A minibinder against the YedYZ catalytic subunit

The starting design was a 63-residue minibinder that set its strands and loops against the target's R52, A70, A73, R74 and R77, with acidic side chains meeting the arginines. Its helices reached the target's N-terminal stretch around R10 and L14, and also R159. The target was the molybdopterin-dependent catalytic subunit of the DMSO/TMAO reductase YedYZ from Actinomycetes, possibly a single domain of it. All structures and effects on binding here are a model's predictions, and none was measured.

Target: MKLNTSVTHRLSALGIAFAACVTLSGAAQAPAAANNAVAGATVASGRDVGERVTLLVDGAVNQPGQLSVADLARLPRQRVTVTFQSGSGSQTHTYTGPLLVDVLDKVQPRFDPAVKNDKLRHVVTATGSDGYRAAVAWGEIDADFEAKSVLVALTEDGRPAADGRPRLVVPGDLHGGRYVSGLVQLHLDAAGD

Starting design: MRPELTYRKGDYTLEKYPDAFFLFDKDDNLLYEYDSENASDVEEEDLEAVFDELLRRFEEERA

Co-folded model of the target and the binder:
């Protein structure tokens, strides 16, 4: 690693301590065999062992698909701090992730132009890995209507979930019942007539 | 939005955004997010040091 005054200043500004050059001149002689220990603890997460976490986004869309967490991270990112009631009591957390509407826009919602305000008849059903579901009407997230900043959150308080899956975040809800954890699917469909 | 810079080493990828870094595994799973207002000042030559530190932190949290 090249360590000049500019690099040192930028790393310090990040709050990252960097001592590798000094340590490397002494620690370069440390036998690699000790570092040969199986990294089972780091791969014990299960997420790192050959399985991609994806979110299925389908229904009344032109481009249904499986979105990886990296796909979601590349959408415009929002940060919200919310308080809601849960079975564990009052929860206050900061979430980061894309807006639900931006995730849906990536797969091109298919609304019928012959039907006046067809999008307002549509509902997004969010399904968690344990089968739990909650619904968000399109009018709740549409910029011309309620414009609620519902997130497909990738982190809670700066950390991904243990299963690596997103969580639905519904700011303004008093209770956390629509905060679907372990998201596996977002399904857009017209509400029944 | 696209990352401003990307750094790959082994089975991991670091992505730099104006206000954050993301560390991914080979399957694009998010392992670590580091938010910093000073991420905007980070240059390509800094990325290995940032990568090594964030991977170290991730491994310590999972241990």
């Amino acid at each position: 690693m090249k360590l000049n005054t500019s690099v040192t200043h930028r790393l310090s500004a990040l709050g990252i301590a960097f001592a590798a050059c000094v340590t490397l001149s002494g620690a370069a002689q440390a036998p690699a065999a000790a570092n040969n220990a199986v990294a089972g603890a780091t791969v014990a997460s299960g997420r790192d062992v050959g399985e991609r976490v994806t979110l299925l986004v389908d229904g009344a869309v032109n481009q249904p698909g499986q979105l990886s967490v990296a796909d979601l991270a590349r959408l415009p990112r929002q940060r919200v701090t919310v308080t809601f009631q849960s079975g564990s009591g009052s929860q206050t957390h900061t979430y980061t992730g894309p807006l639900l509407v931006d995730v849906l826009d990536k797969v091109q919602p298919r609304f019928d132009p012959a039907v006046k305000n067809d999008k307002l008849r549509h509902v997004v059903t969010a399904t968690g890995s344990d089968g739990y579901r909650a619904a968000v009407a399109w009018g709740e997230i549409d910029a011309d209507f309620e414009a609620k900043s519902v997130l497909v959150a990738l982190t809670e308080d700066g950390r991904p979930a243990a299963d690596g899956r997103p969580r639905l975040v519904v700011p303004g809800d008093l209770h956390g019942g629509r905060y679907v954890s372990g998201l596996v699917q977002l399904h857009l469909d017209a509400a029944g007539d | 939005m696209r990352p401003e810079l990307t750094y790959r080493k082994g089975d991991y990828t670091l992505e730099k955004y104006p206000d954050a870094f993301f560390l991914f595994d080979k399957d694009d799973n998010l392992l670590y997010e580091y938010d910093s207002e000073n991420a905007s000042d980070v240059e390509e030559e800094d990325l290995e040091a940032v990568f090594d530190e964030l991977l170290r932190r991730f491994e310590e949290e999972r241990a």

Variant 1. The swap V42L lengthened a binder loop residue that rested on the target's L14. The design ranked about the same and was not kept. Leucine reached the target's R10 as well, while binder E45 lost its salt bridge to K2, so gain and loss may have cancelled.

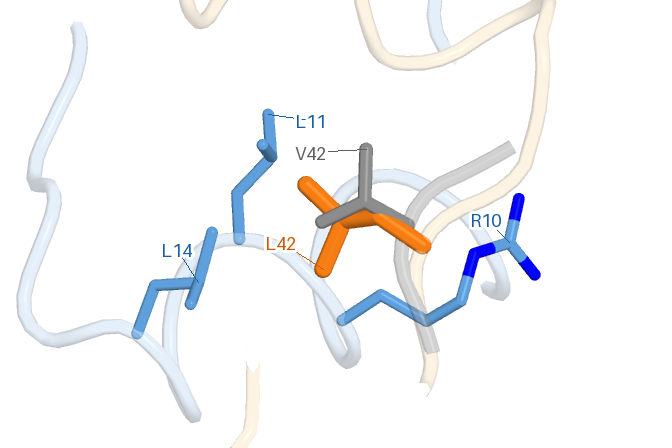
V42L beside target R10, L11 and L14, with the old side chain gray, the new one orange and target residues blue. These views use one predicted model apiece and draw its polar contacts as dashes; only those that persist from model to model count as bonds in the text.

Variant 2. L30E put a charge on a binder loop where leucine had leaned against the target's P160. This was computed to be unfavorable. The binder could no longer be placed reliably, plausibly because a carboxylate is costly to shield from water against a nonpolar patch.

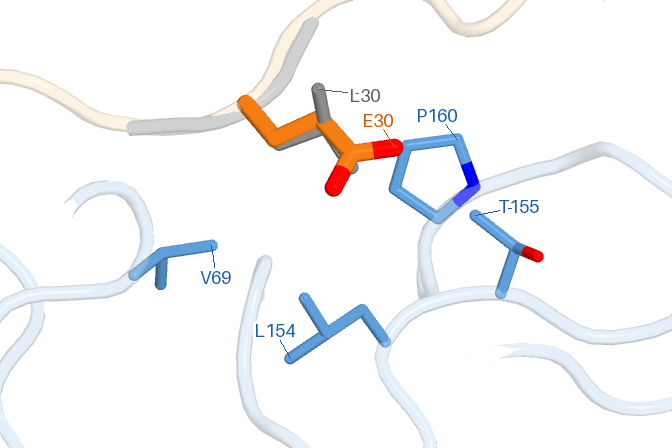
L30E overlaid on the earlier pose, near target V69, L154, T155 and P160.

Variant 3. F22Y/L30G/E53N changed binder residues that touched the target's A73 and R77, P160, and I16, respectively. The combination ranked lower, and its placement was uncertain. Glycine would leave P160 uncovered and loosen the loop, though either other swap could have contributed.

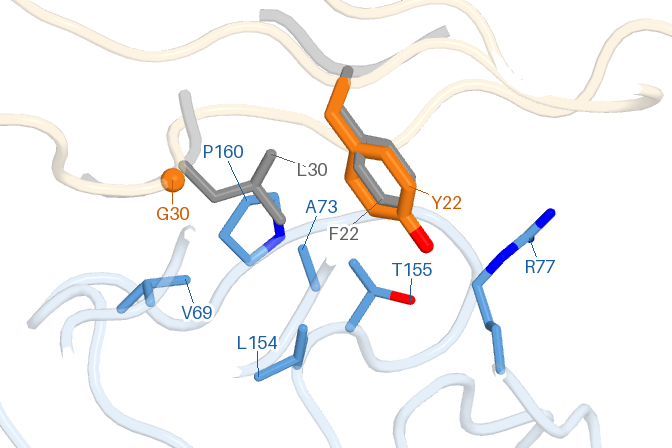
L30G and F22Y overlaid on the earlier pose, with target A73, R77 and P160.

Variant 4. F21L trimmed a binder strand residue whose ring lay against the target's L14. It was predicted to stabilize the complex greatly and became the working design. Leucine made no lasting target contact, but the binder shifted: its Y17 and D19 settled against the target's R77, and the D19 backbone hydrogen-bonded to R79. Binder E33 and D35 gave up their salt bridges to R77. The smaller side chain probably helped indirectly, by allowing this new seating.

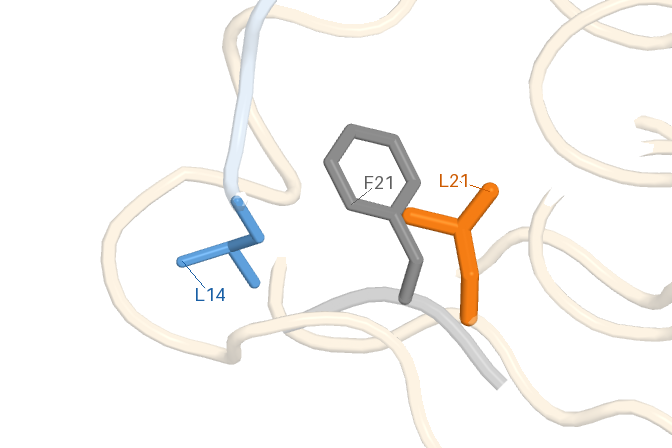
F21L with target L14.

Variant 5. F22I/Y34I/N38E replaced the binder's ring on target A73 and R77, its ring on L14 and I16, and an asparagine grazing A13 and L14. The result was predicted to destabilize the complex. Both isoleucines only brushed the target, although E38 made closer contact. The pose moved, undoing the contacts that binder Y17 and D19 had just gained. Short, branched side chains may have covered too little surface.

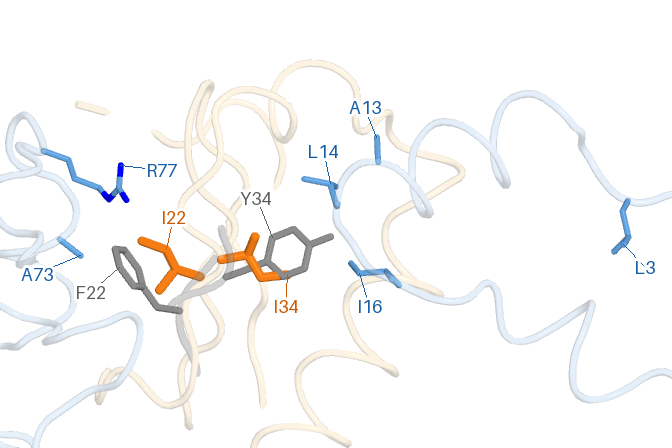
Y34I and F22I among target L14, I16, A73 and R77.

Variant 6. L30M/E43K/L55Y altered the binder's leucine on target P160, a glutamate paired with R10, and a helix residue with no steady contact. The ranking was essentially unchanged, and the working design stayed. Methionine spread across the target's V69, L154 and P160, while K43 let go of R10 and Y55 found no partner. Wider nonpolar contact may have offset the lost salt bridge.

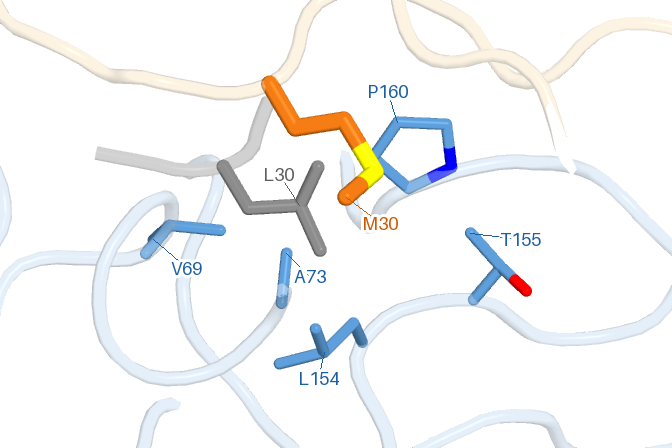
L30M with target V69, L154 and P160.

Variant 7. Y34H/F58Y changed the binder tyrosine covering target L14 and I16, and a second-helix phenylalanine with no regular target partner. This pair ranked lower. Histidine hydrogen-bonded to the backbone of L14 but left I16, Y58 made no contact, and binder Y17 and S36 slipped off R77 and R79. A smaller, more polar ring at 34 was a plausible cause, though untested alone.

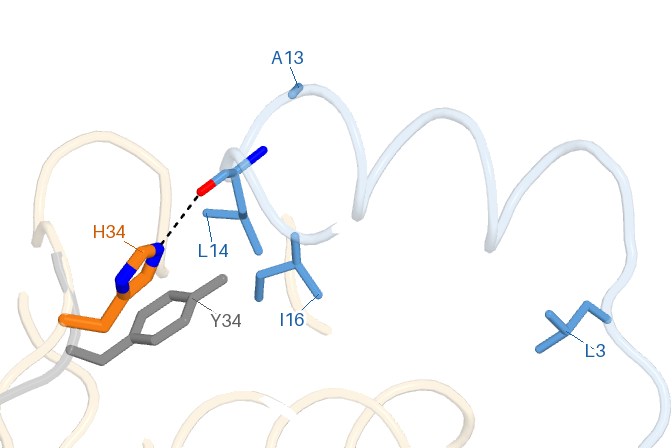
Y34H near target A13, L14 and I16.

Variant 8. L30E/E33Y/Y34M touched the binder's contacts with target P160, with R79 and T155, and with L14 and I16. It was computed to be strongly unfavorable, and no dependable pose emerged. L30E had already ranked lower alone, and removing the E33 carboxylate from beside R79 may have compounded the cost.

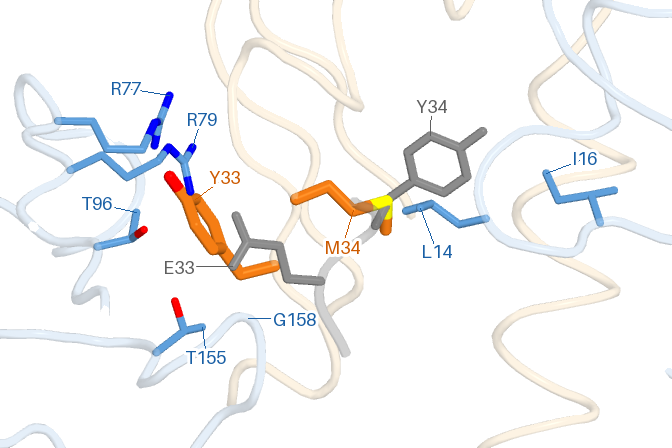
E33Y and Y34M overlaid on the earlier pose, with target L14, I16, R79 and T155.

Variant 9. D27F/Y32S replaced a binder loop aspartate lying against target E51 and R52, and a strand tyrosine that skimmed R159 and P160. The pair was computed to be favorable and was carried forward. In a shifted pose, F27 extended over the target's G50 too and kept the backbone hydrogen bond to R52, while S32 just reached P160. A flat ring may suit this loop better than an acid next to E51, but the swaps were never separated.

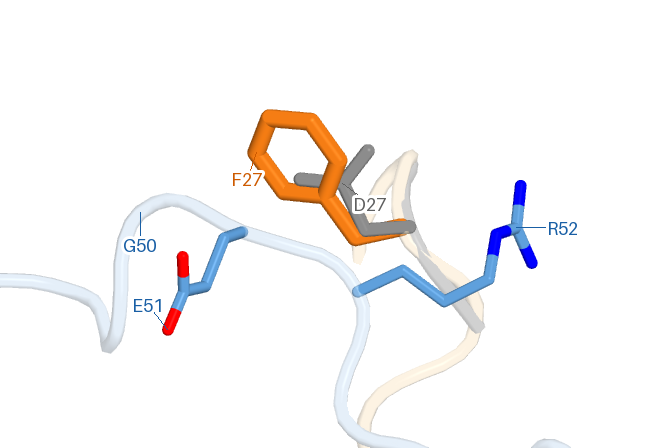
D27F against target G50, E51 and R52, with the old binder overlaid on the new pose.

Variant 10. In D35E/F58Y/E59R, binder positions 35 and 59 had no steady contacts, and F58 lightly touched the target's D48. The trio ranked higher and became the working design. The pose adjusted and Y58 came to rest on D48, while E35 and R59 stayed free. That contact may have helped, but F58Y had also been in the lower-ranked variant 7, so any benefit could depend on its setting.

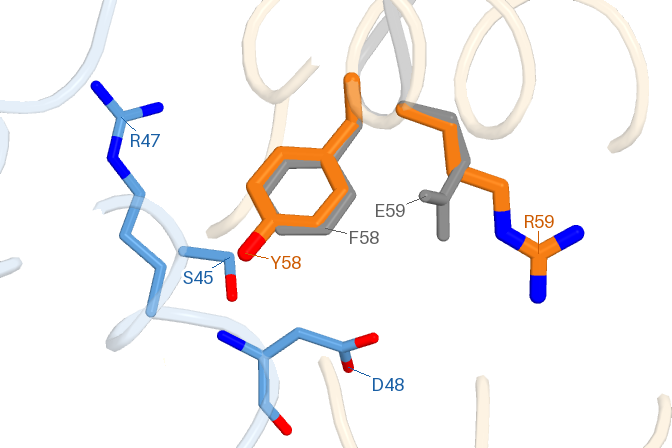
F58Y and E59R near target S45, R47 and D48, with the old binder overlaid on the new pose.

Variant 11. Y17S/F24Y/Y58D changed binder rings that grazed target A73, R74 and R77, covered A70 and A73, and rested on D48. A large destabilization was predicted, with the binding mode left unresolved. Aspartate could repel D48, and a hydroxyl at 24 could fit poorly against alanines, but neither was isolated.

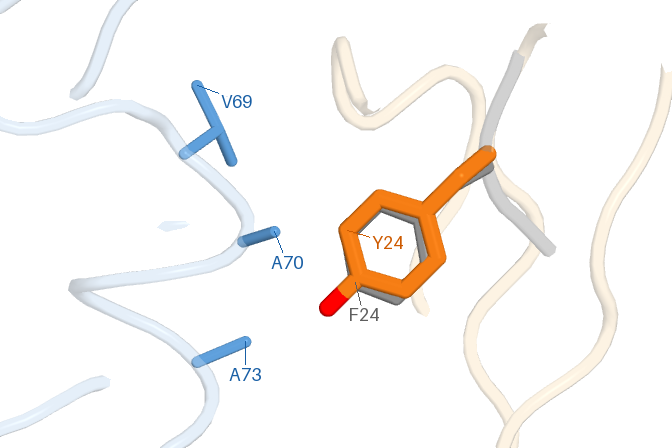
F24Y overlaid on the earlier pose, with target V69, A70 and A73.

Variant 12. N38E/D41E/E61A involved a binder asparagine then free of the target, an aspartate against target R10, and a glutamate salt-bridged to R159. The design ranked far lower. E38 reached L14 and E41 stayed with R10, but A61 only brushed S45. As the binder moved, its E35 paired with R77 and R79, while its M1, D19 and A20 lost contacts along that face. Losing the R159 anchor may have allowed the slide.

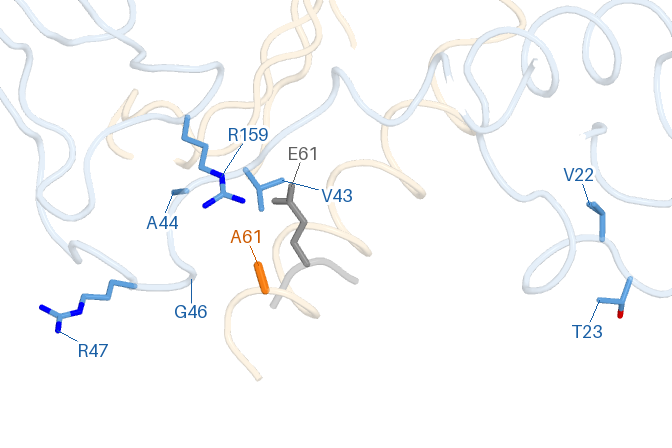
E61A with target V22, R47 and R159.

Variant 13. Y12Q/A63S swapped a binder strand tyrosine at the edge of target D48 and the terminal alanine, which had no lasting contact. This was computed to be highly unfavorable, and the pose became unreliable. Such slight contacts do not explain it; Y12 may have supported the binder's own fold.

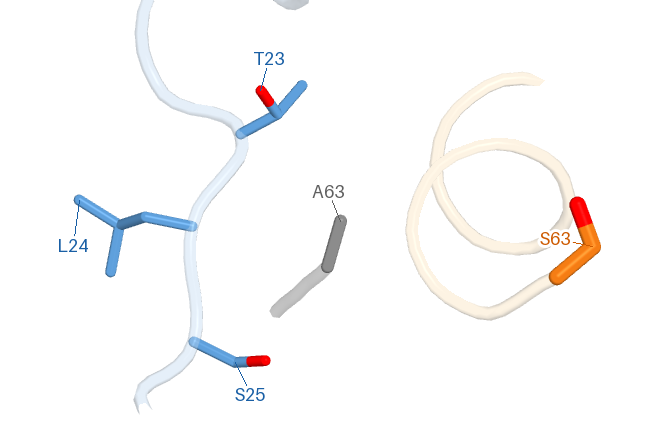
A63S overlaid on the earlier pose, near target T23, L24 and S25.

Variant 14. R57N shortened a residue in the binder's second helix that by then had no steady target partner. The swap was predicted to destabilize the complex sharply. Asparagine grazed the target's V22, and in the altered pose binder D19, E33 and S36 all lost their contacts with R79. Asparagine is a poorer helix former than arginine, which might account for this distant effect.

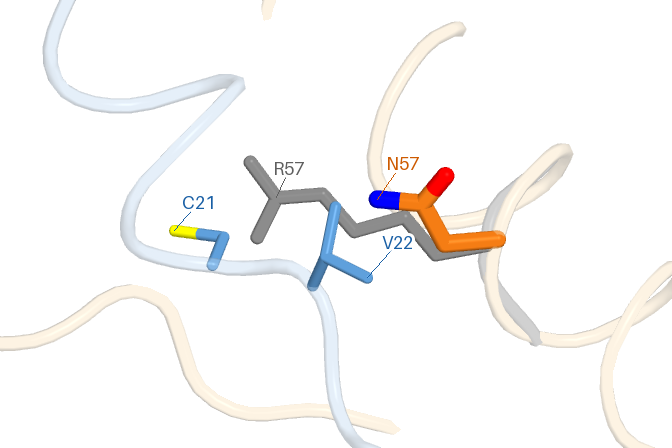
R57N near target C21 and V22, with the old binder overlaid on the new pose.

Variant 15. Y58R exchanged the binder ring lying on the target's D48 for a positive charge. It ranked much lower. Arginine did form a salt bridge with D48, but binder S36 left R79 and binder D46 left V7. An exposed ion pair apparently could not replace the ring's shape, and the target's nearby R47 may have opposed the charge.

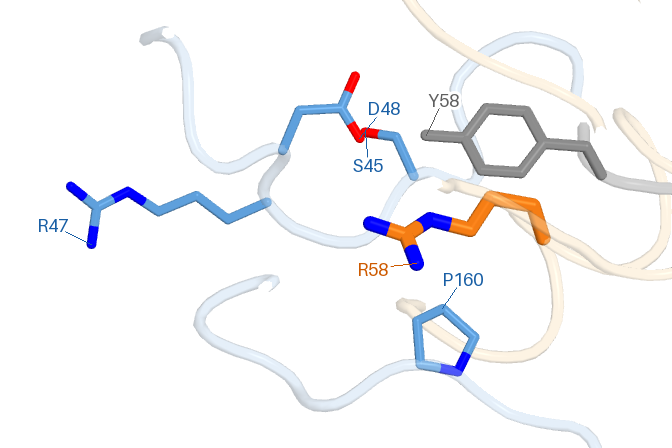
Y58R with target S45, R47, D48 and P160.

Variant 16. E15V/F22Y/D46N changed the binder's salt bridge to target R74, its ring on A73 and R77, and its contact with V7. The set was computed to be very unfavorable. V15 and N46 lost touch with the target, while Y22 stayed on A73 and hydrogen-bonded to R77. The D19 backbone bond moved from R79 to R77 as the binder shifted. Losing the R74 pairing was one possible cause.

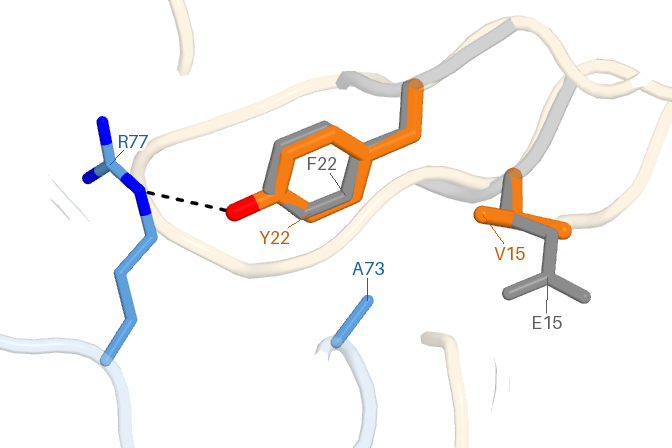
F22Y and E15V with target A73 and R77, the old binder overlaid on the new pose.

Variant 17. A49L enlarged a binder helix residue that lightly met the target's L3. The prediction was a much less stable complex. Leucine found the target's F18 and binder E53 reached I16, but the pose moved and binder D19 lost its bond to R79. The added bulk may have levered the binder out of its seat.

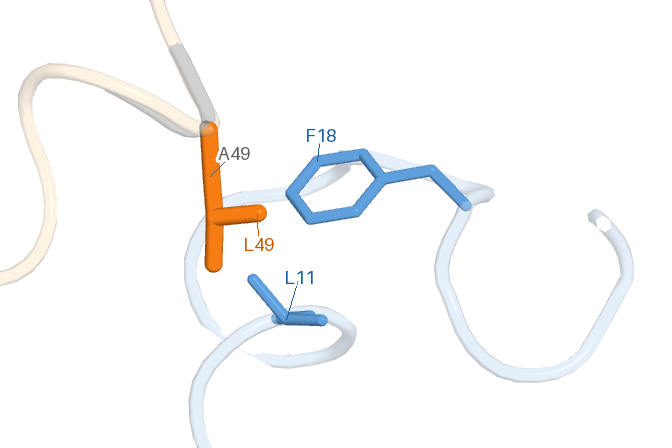
A49L near target L11 and F18, with the old binder overlaid on the new pose.

Variant 18. R2E/D41Y reversed the charge of a binder residue without a steady contact and replaced the aspartate against the target's R10. It ranked far lower and had no well-defined placement. Losing an acid beside R10 might have mattered, but the cause remained unclear.

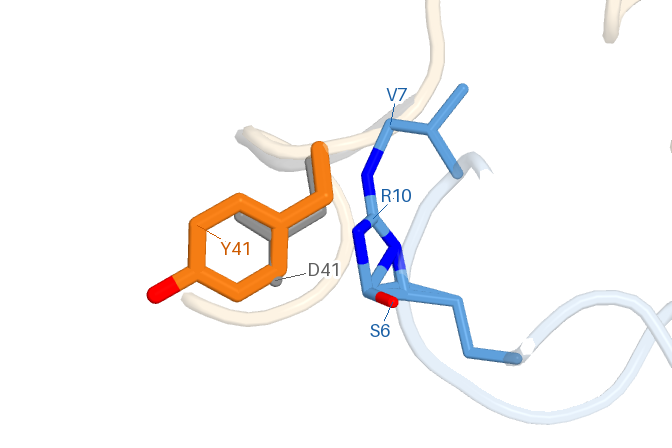
D41Y overlaid on the earlier pose, with target S6, V7 and R10.

The best design was variant 10, carrying F21L/D27F/Y32S/D35E/F58Y/E59R. It ranked far above the start, and its interface was predicted with confidence.

Final design: MRPELTYRKGDYTLEKYPDALFLFDKFDNLLSEYESENASDVEEEDLEAVFDELLRRYREERA

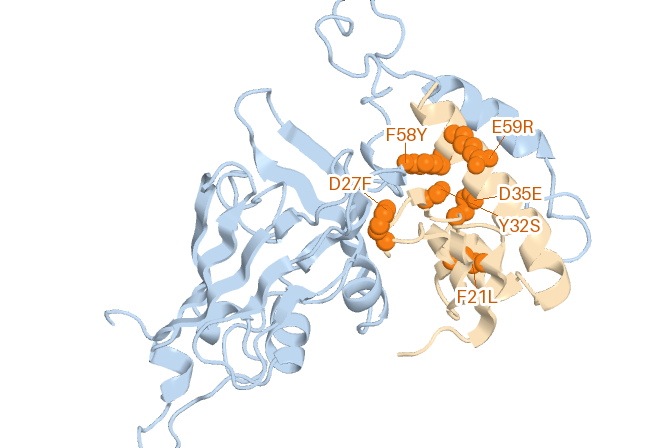
The final complex, with the target pale blue, the binder pale orange and side chains changed from the start as orange spheres.

The predictions favored a binder that met the target's arginines with acids: E15 at R74, D19 at R77, D28 at R52, E33 at R79 and E61 at R159. Between these, they favored binder F22 and F24 over the target's A70 and A73, and a nonpolar residue at 30 against P160, either leucine or perhaps methionine. Binder M1, D28 and N29 added hydrogen bonds to the target's backbone. Rings at 27, over target G50 to R52, and at 58, on D48, belonged to the best combinations, although much of this evidence came from grouped swaps.

The clearest single-swap preferences were for leucine over phenylalanine at binder position 21, and against glutamate at 30, leucine at 49, asparagine at 57 and arginine at 58. Above all, the predictions favored preserving the seating on target R77 and R79. Variants that broke the backbone bond from binder D19 to R79 ranked lower, even when they gained contacts elsewhere.